Researcher: A lysine flanked by arginines sticks out of a helix on our target, the L25 domain-containing protein of the large ribosomal subunit (bL25) from Actinomycetes.

The target sequence is: MATHKLEAAARTGFGKGAARKLRRAERVPAVIYGPGIEPVHISLPGQETFLLLREPGVTFEISIDGADAVVVAPKQVQRDPITGFLEHVDLMPVKGE

The starting antibody Fv is: VH: EVKLEESGGGLVQAGGSMKLSCVASGFTFSSYHMNWVRQSPEKGLEWVAEIATPEILYATHYAESVKGRFSISRDDSRSTVYLQMNNLRAEDTGIYYCTRTDVENDIEFDYWGQGTSVTVSS VL: DIVLTQSPASLAVSPGQRATISCRPSESVNERGTDYLNWFQQKPGQPPKLLIYAASNRFSGVPARFTGSGSGTDFSLNIHPMEEDDIAMYFCQQDEKLPYTFGGGTKLEIK

Computed backbone of the complex, before any changes:
């Protein structure tokens, strides 16, 4: 099981235009959620996240806007059916190692 | 009321530099992408540069004709977008407009400033 | 780059009649079901003003006599009934992909 660092940015805009602008900046929308926490909406670097998701069992150490990191695992991944590129990633916090 | 006001234009020699400013009011500046679009009789309307919101890490994009010579930046605390123009050429002559993008509603160039004139002499 | 070809370059229309301006992109401006083709009006000494976005949506404050239509690579701006206030240059513009590009413009006059 490998843990990789990813730098995330917080999101507040969620409409069709916001998603389109993220794609142009080569970023993928994601959300961190789990029991007892408020959902956190973020964006991730698209190419780096795409490549890392090819590893089975991968976890991410995510720093949001340079803040303290949280360790998460992918829960669900949505991909463009034609290009295979990431559309959205669901992430859940993991306990310890 | 949305307002955009460009400044900093004028006459400059080829190879010179100039910095344009655009002060915005009447909207939450940090929620909008900002653009520069120029207009000349020879080339018509031509998009120059875009700078995104902090949420997208201030990502920038440039027209190929200005890439490497122009730099767009923004100061959200002053509600101001800038265009630093270096190595200016005669073909950069035109009226430079500041305009915004309504990201949430997916509407490009919804409001424009009055423009500032840039003349590059050879 | 997507080249937008407008026609005609100049058009004269009698008041009360219909003006039709064409815009043909060099490739489709459709992305995920939306046609990213916009229309602008520009009067002398003024910046462009947005009329229509996403092919057919009227921007705030734009009179109902302005209508946009078309899809893919063939778009029209229709002005009916024509009024003297509509004398201007009209530009199409695409924001489907970078670089954003504009048409060459159509000059609309009273006949």
């Amino acid at each position: 099981m490998a843990t990789h660092k990813l730098e995330a940015a917080a999101r507040t805009g969620f409409g069709k235009g916001a998603a389109r602008k993220l794609r142009r900046a080569e970023r993928v929308p994601a959300v961190i959620y789990g029991p007892g926490i408020e959902p956190v909406h973020i964006s991730l670097p698209g190419q780096e996240t795409f490549l890392l998701l090819r590893e089975p069992g991968v976890t991410f150490e995510i720093s949001i806007d340079g803040a303290d990191a949280v360790v998460v695992a992918p829960k669900q991944v949505q991909r463009d059916p034609i290009t295979g590129f990431l559309e959205h990633v669901d992430l859940m916090p993991v306990k310890g190692e | 009321e949305v307002k955009l006001e460009e400044s900093g234009g004028g006459l400059v020699q080829a190879g010179g530099s100039m910095k344009l400013s655009c002060v915005a009011s009447g909207f939450t500046f940090s929620s909008y992408h900002m653009n520069w679009v120029r207009q000349s009789p020879e080339k018509g309307l031509e998009w120059v540069a875009e700078i995104a919101t902090p949420e997208i890490l201030y990502a920038t994009h440039y027209a190929e004709s200005v890439k490497g010579r122009f730099s767009i930046s923004r100061d959200d605390s002053r509600s101001t977008v800038y265009l630093q123009m270096n190595n200016l050429r005669a073909e950069d002559t035109g009226i430079y407009y500041c305009t915004r993008t309504d990201v949430e509603n997916d509407i490009e160039f919804d409001y424009w400033g009055q423009g500032t004139s840039v003349t590059v002499s050879s | 780059d997507i080249v937008l070809t407008q026609s005609p370059a100049s058009l004269a229309v009698s008041p009360g009649q219909r003006a039709t301006i064409s815009c043909r992109p060099s490739e489709s401006v459709n992305e995920r079901g939306t046609d990213y083709l916009n229309w602008f009006q520009q009067k002398p000494g003024q910046p462009p003003k947005l009329l229509i976005y996403a092919a057919s949506n009227r921007f705030s404050g734009v009179p109902a006599r302005f209508t946009g239509s078309g899809s893919g690579t063939d778009f029209s701006l229709n002005i009916h009934p024509m009024e003297e206030d509509d004398i201007a240059m009209y530009f199409c513009q695409q924001d489907e992909k970078l670089p954003y590009t504009f048409g060459g413009g159509t000059k609309l006059e009273i006949k």

How do they meet?

Modeller: Every structure and outcome here is computed, and no binding has been measured. HC and LC mark the antibody's heavy and light chains, each numbered sequentially; unmarked residues are the target's. That lysine, K21, forms salt bridges with HC E50 and HC E108. Nearby, R20 pairs with HC D106, LC E31 and LC D95, while the LC CDR3 holds R24. The HC CDR2 reaches the loop from R11 to G13.

Researcher: What happens with LC Y36A/Y100L?

Modeller: That variant scores below the start, which remains the current lead. LC Y36, in CDR1, hydrogen-bonds to R20 and lies against it; LC Y100, in CDR3, hydrogen-bonds to K21 and R24. Alanine and leucine cannot make those side-chain bonds and only graze the arginines. Either loss could be responsible.

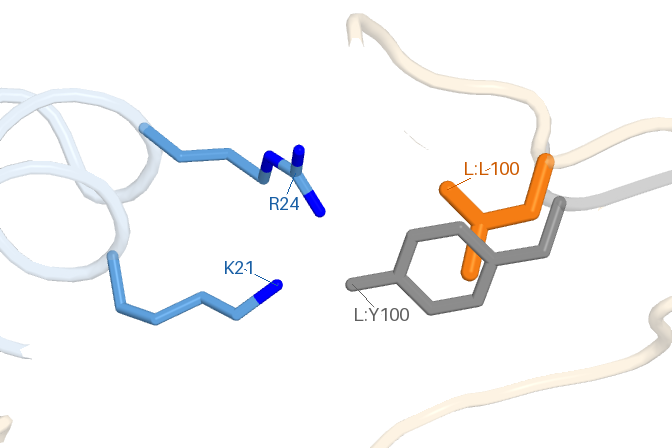
LC Y100L beside target K21 and R24, with the old side chain gray, the new one orange and target residues blue. Each close-up shows one of several predicted models, with close polar atoms joined by dashes; a bond that most other predictions lack is treated as absent in the text.

Researcher: And HC A52G/I56V/L57A, in CDR2?

Modeller: The modelled interaction gets stronger, and this becomes the current lead. HC V56 keeps the isoleucine's contacts with K21 and L22 and adds A25. HC A57 largely gives up the leucine's contact with A9, and position 52 has no steady contact either way. HC A59 also meets A25, and the HC E55 backbone bonds to S43. Smaller side chains may let the loop settle closer, though the edits share the credit.

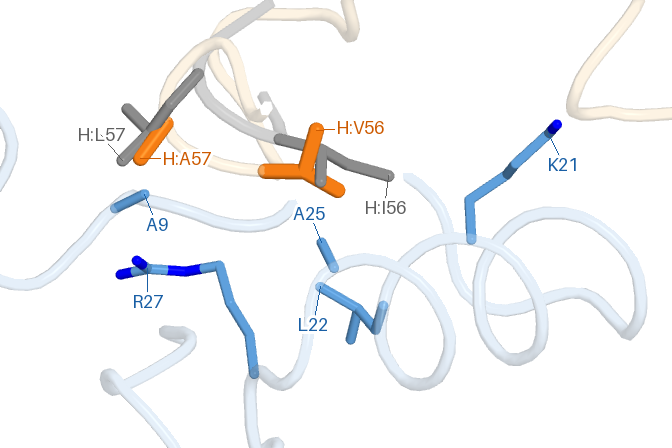
HC I56V/L57A with target A9, K21, L22, A25 and R27.

Researcher: What about HC V56I alone?

Modeller: It is expected to be a weaker binder, so valine stays. Isoleucine still touches L22 and A25 but loses K21. Its extra carbon seems to fit less well in the remodelled loop.

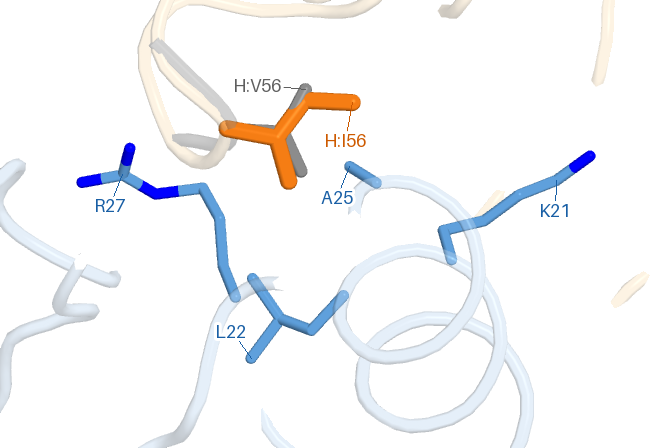
HC V56I among target K21, L22, A25 and R27.

Researcher: How does LC L98Q fare?

Modeller: It scores level with the current lead and is not kept. Glutamine rests against R24 as leucine does, suggesting this CDR3 contact needn't be strictly hydrophobic.

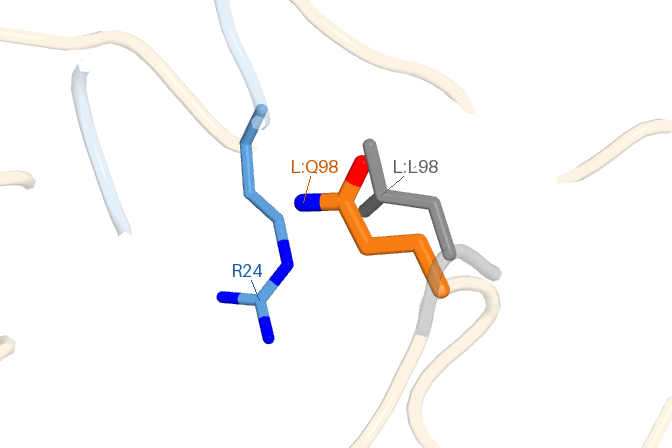
LC L98Q next to target R24.

Researcher: And HC S31K/E55D?

Modeller: This variant is more likely to bind, by the model, and becomes the current lead. In CDR1, HC K31 brushes T12, where serine has no steady contact. HC D55 lies less against T12 than glutamate does, but keeps the hydrogen bonds to T12, the T12 and G13 backbone, and S43. Such small changes don't clearly explain the gain.

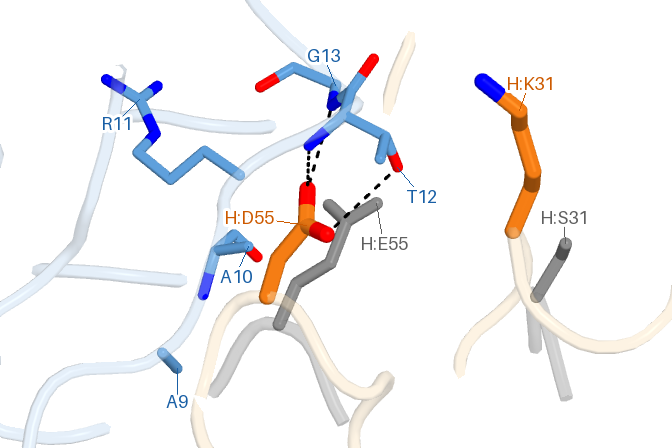
HC S31K/E55D by the target stretch from A9 to G13.

Researcher: What does HC H33N do?

Modeller: Predicted binding is about unchanged, so histidine stays. Its ring lies against K21, which the smaller asparagine hardly reaches. Meanwhile HC K31 gains a hydrogen bond to T12, and LC R32 loses its salt bridge with E87. The ring appears dispensable.

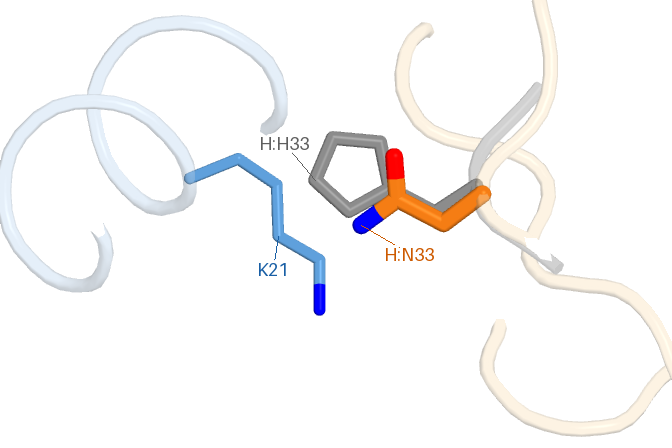
HC H33N near target K21.

Researcher: And lengthening the acids with HC D55E/D106E?

Modeller: The variant scores about even, and both aspartates stay. HC E55 regains its packing against T12 with the same hydrogen bonds. HC E106, in CDR3, keeps R20 and adds a salt bridge to K16, while the LC R32 bridge to E87 goes. Taken together, the longer acids seem to serve equally well.

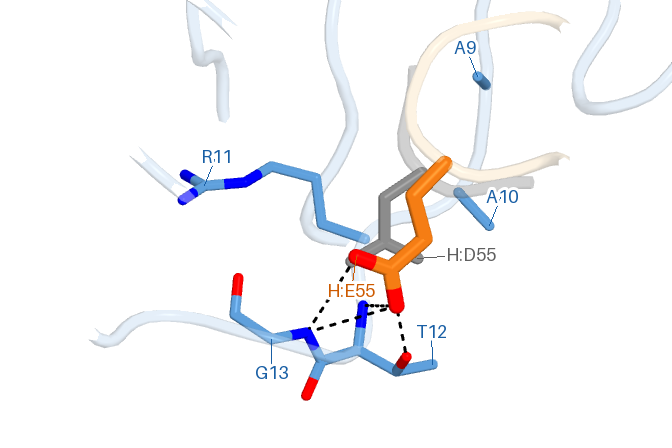
HC D55E alongside target A9, A10, R11, T12 and G13.

Researcher: What comes of LC D95S?

Modeller: The modelled interaction holds steady, and the edit is set aside. Serine gives up the salt bridge with R20 but keeps the backbone hydrogen bonds to R20 and R24. HC E108 now pairs with R20 too, which may compensate.

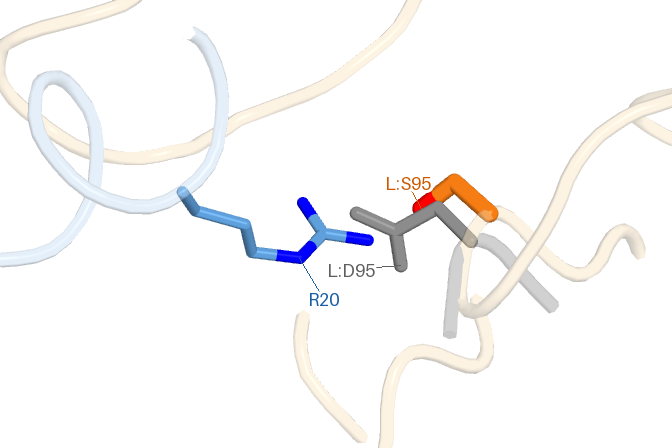
LC D95S beside target R20.

Researcher: How about HC E104K with LC Y36W?

Modeller: That pair is computed to be unfavorable and is dropped. HC E104 has no steady contact, and lysine there only skims G17. Tryptophan lies against R20 as the tyrosine does. Elsewhere, HC A59 loses A25 and HC K31 bonds to T12. Adding positive charge near a basic helix may be the cost, but so may the bulkier ring.

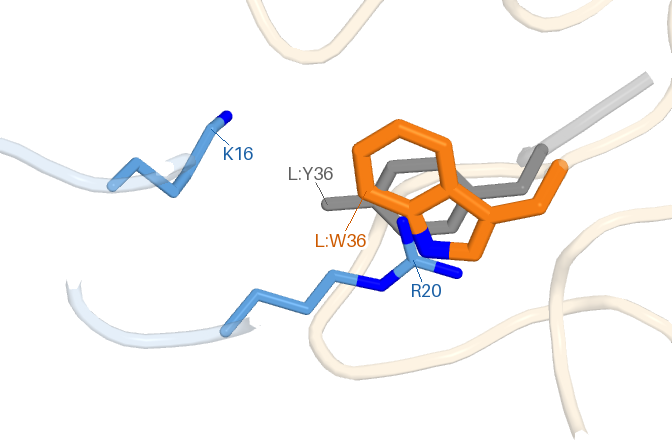
LC Y36W with target K16 and R20.

Researcher: And HC P54A with LC N30I?

Modeller: They score much like the current lead, which stands. Proline and alanine both just brush A9 and A10, and LC position 30 has no steady contact before or after. HC D55 adds packing against T12, without evident benefit.

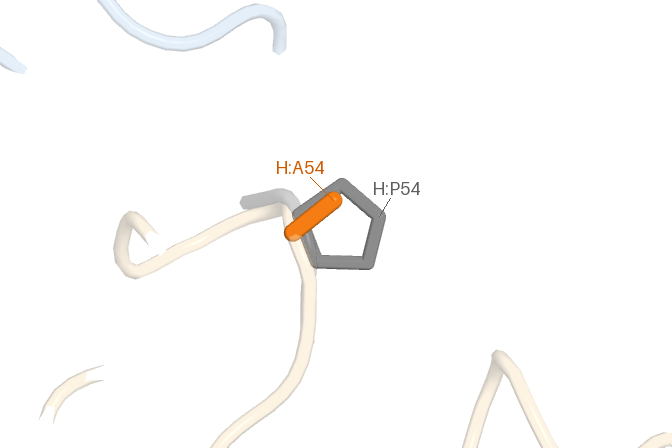
HC P54A, with no target residue close enough to be drawn.

Researcher: What about LC L98T?

Modeller: By the model it is about as likely to bind, and leucine is retained. The shorter threonine scarcely reaches R24, so this contact probably contributes little.

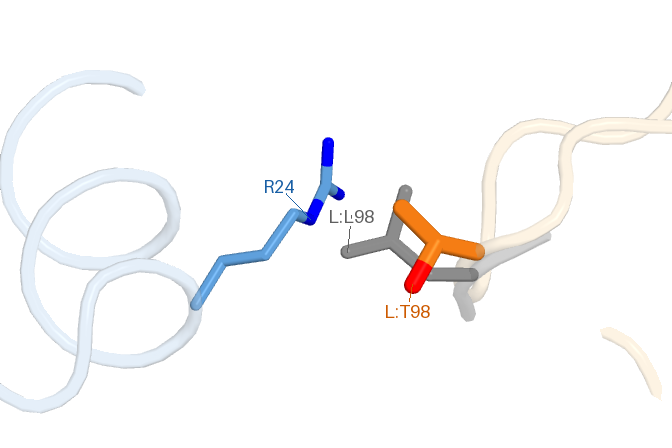
LC L98T near target R24.

Researcher: And LC Y36H?

Modeller: It is computed to be neutral and isn't carried forward. In the current lead the tyrosine simply lies against R20. Histidine does so too and adds a hydrogen bond, while LC T34 loses its bond to K16. A smaller polar ring apparently suffices.

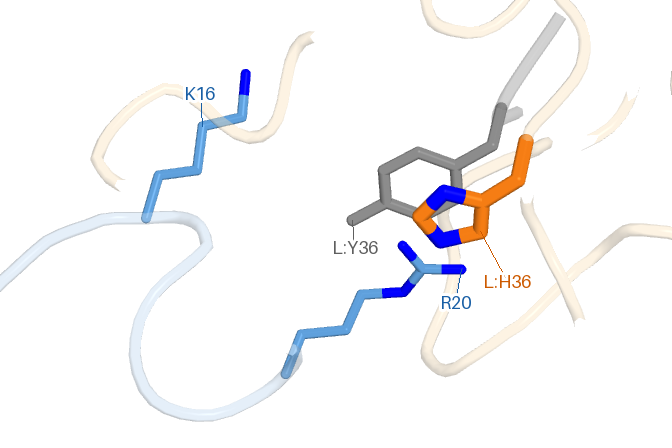
LC Y36H facing target K16 and R20.

Researcher: What does HC T101A give?

Modeller: It is expected to be a stronger binder and takes over as the current lead. Both threonine and alanine at this CDR3 position only graze K21, so contacts don't explain the gain. The smaller side chain might ease the loop's fit around that lysine.

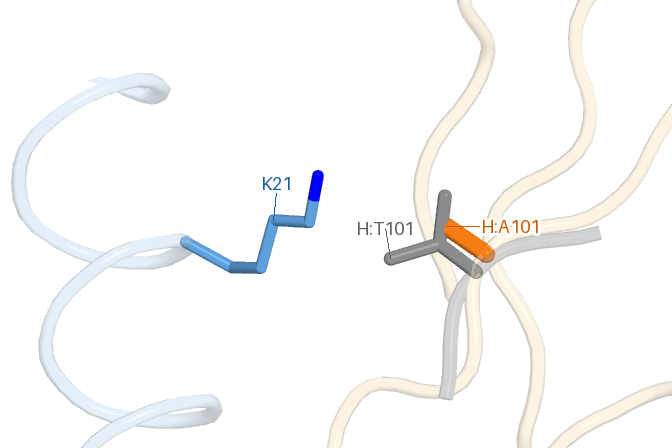
HC T101A near target K21.

Researcher: And HC E108D with LC E31W/R32D?

Modeller: The score is about the same, so the current lead stays. HC D108 bridges to R20 as well as K21. LC W31 trades salt bridges with R20 and R23 for broad packing from K16 to R23. LC D32 contacts K16, removing the arginine's like-charge approach to R23 but also its bridge to E87. LC E96 picks up R23, while HC E50 and LC Y100 lose their bonds to K21. Gains and losses plausibly cancel.

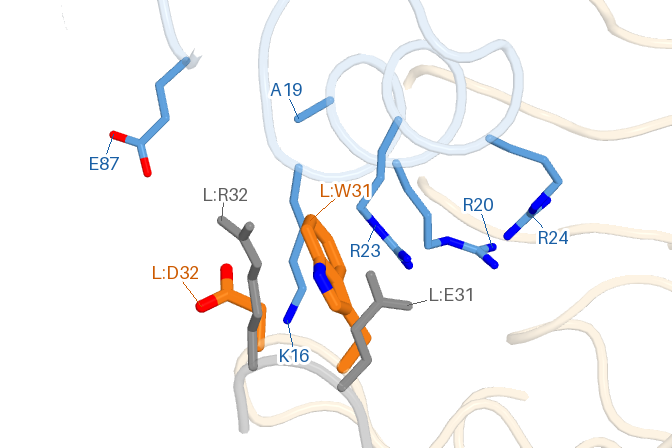
LC E31W/R32D with target K16, A19, R20, R23, R24 and E87.

Researcher: How does LC R32Y/E96Y/Y100W do?

Modeller: It scores far below the current lead and is discarded. LC Y32 loses the E87 bridge and hardly meets R23. LC Y96 keeps the backbone bond to R24 but removes an acid. LC W100 still lies against R24, without the tyrosine's hydrogen bonds to K21 and R24. LC D95 and LC L98 also lose hold of R24, though LC E31 gains a bridge to it. Bulky rings may disturb the fit around R24, but no edit is isolated.

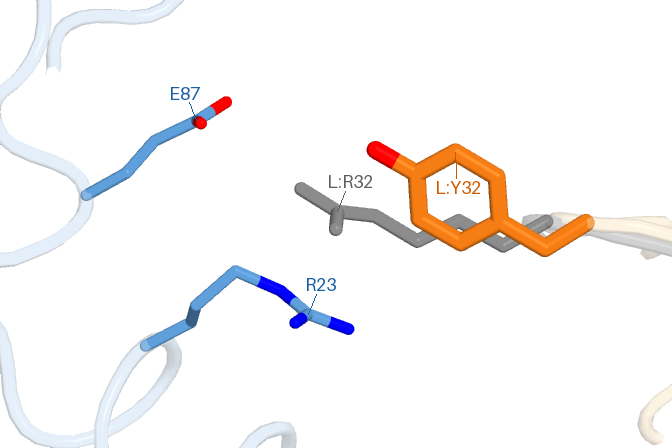
LC R32Y beside target R23 and E87.

Researcher: And HC E50Q?

Modeller: The modelled interaction gets much weaker, so glutamate stays. Glutamine is similar in size but uncharged, and the salt bridge to K21 shrinks to a glancing contact. The bond from LC Y100 to K21 and the bridge from LC D95 to R20 go too. The variant containing HC E108D loses the HC E50 bridge without penalty, but keeps that acid and gains other contacts. I infer that negative charge here matters more than one particular bridge.

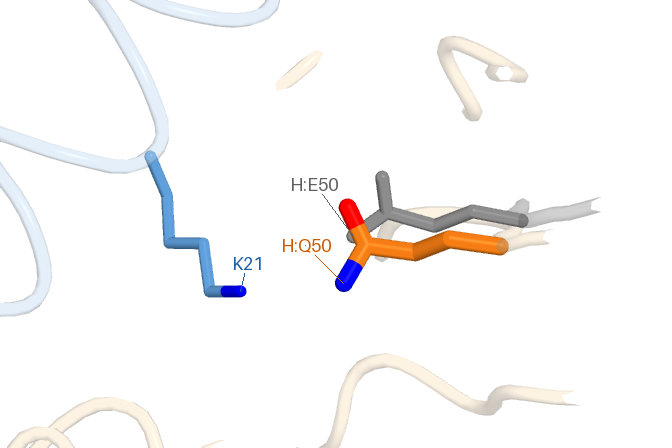
HC E50Q next to target K21.

Researcher: Which design is best overall?

Modeller: The one carrying HC S31K/A52G/E55D/I56V/L57A/T101A, with the LC unchanged. It scores far above the start, and its predicted interface is confident.

Its sequence is: VH: EVKLEESGGGLVQAGGSMKLSCVASGFTFSKYHMNWVRQSPEKGLEWVAEIGTPDVAYATHYAESVKGRFSISRDDSRSTVYLQMNNLRAEDTGIYYCTRADVENDIEFDYWGQGTSVTVSS VL: DIVLTQSPASLAVSPGQRATISCRPSESVNERGTDYLNWFQQKPGQPPKLLIYAASNRFSGVPARFTGSGSGTDFSLNIHPMEEDDIAMYFCQQDEKLPYTFGGGTKLEIK

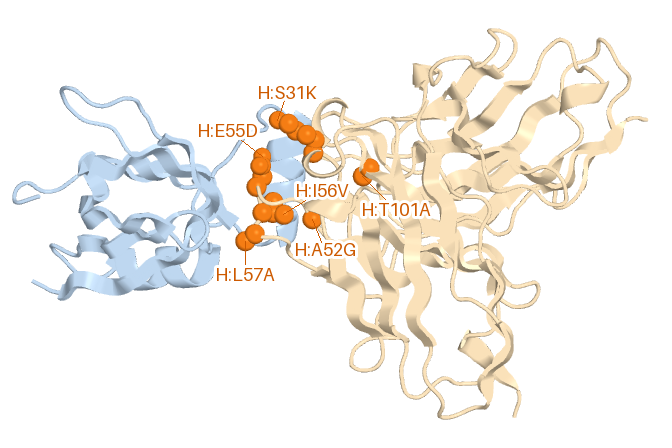
The final complex, with the target pale blue, the binder pale orange and side chains that differ from the start as orange spheres.

Researcher: So what does this target want from a binder?

Modeller: The predictions favor acids around its basic helix: HC E50 above all, with HC E108 beside it at K21, and HC D106 and LC E31 at R20. They favor tyrosine at LC 100, bonding to K21 and R24, although that position only changes alongside others. Tyrosine or histidine suits LC 36 against R20, and a short or long acid at HC 55 holds the T12 loop. Small side chains do well nearby, notably valine at HC 56 against L22 and A25, and alanine at HC 101. HC 33, LC 95 and LC 98 tolerate the substitutions tried.

The predictions argue against neutralizing HC E50, enlarging HC V56 or removing both LC tyrosines at 36 and 100. Less certainly, they disfavor bulkier rings in the LC CDR3 and extra positive charge facing the helix.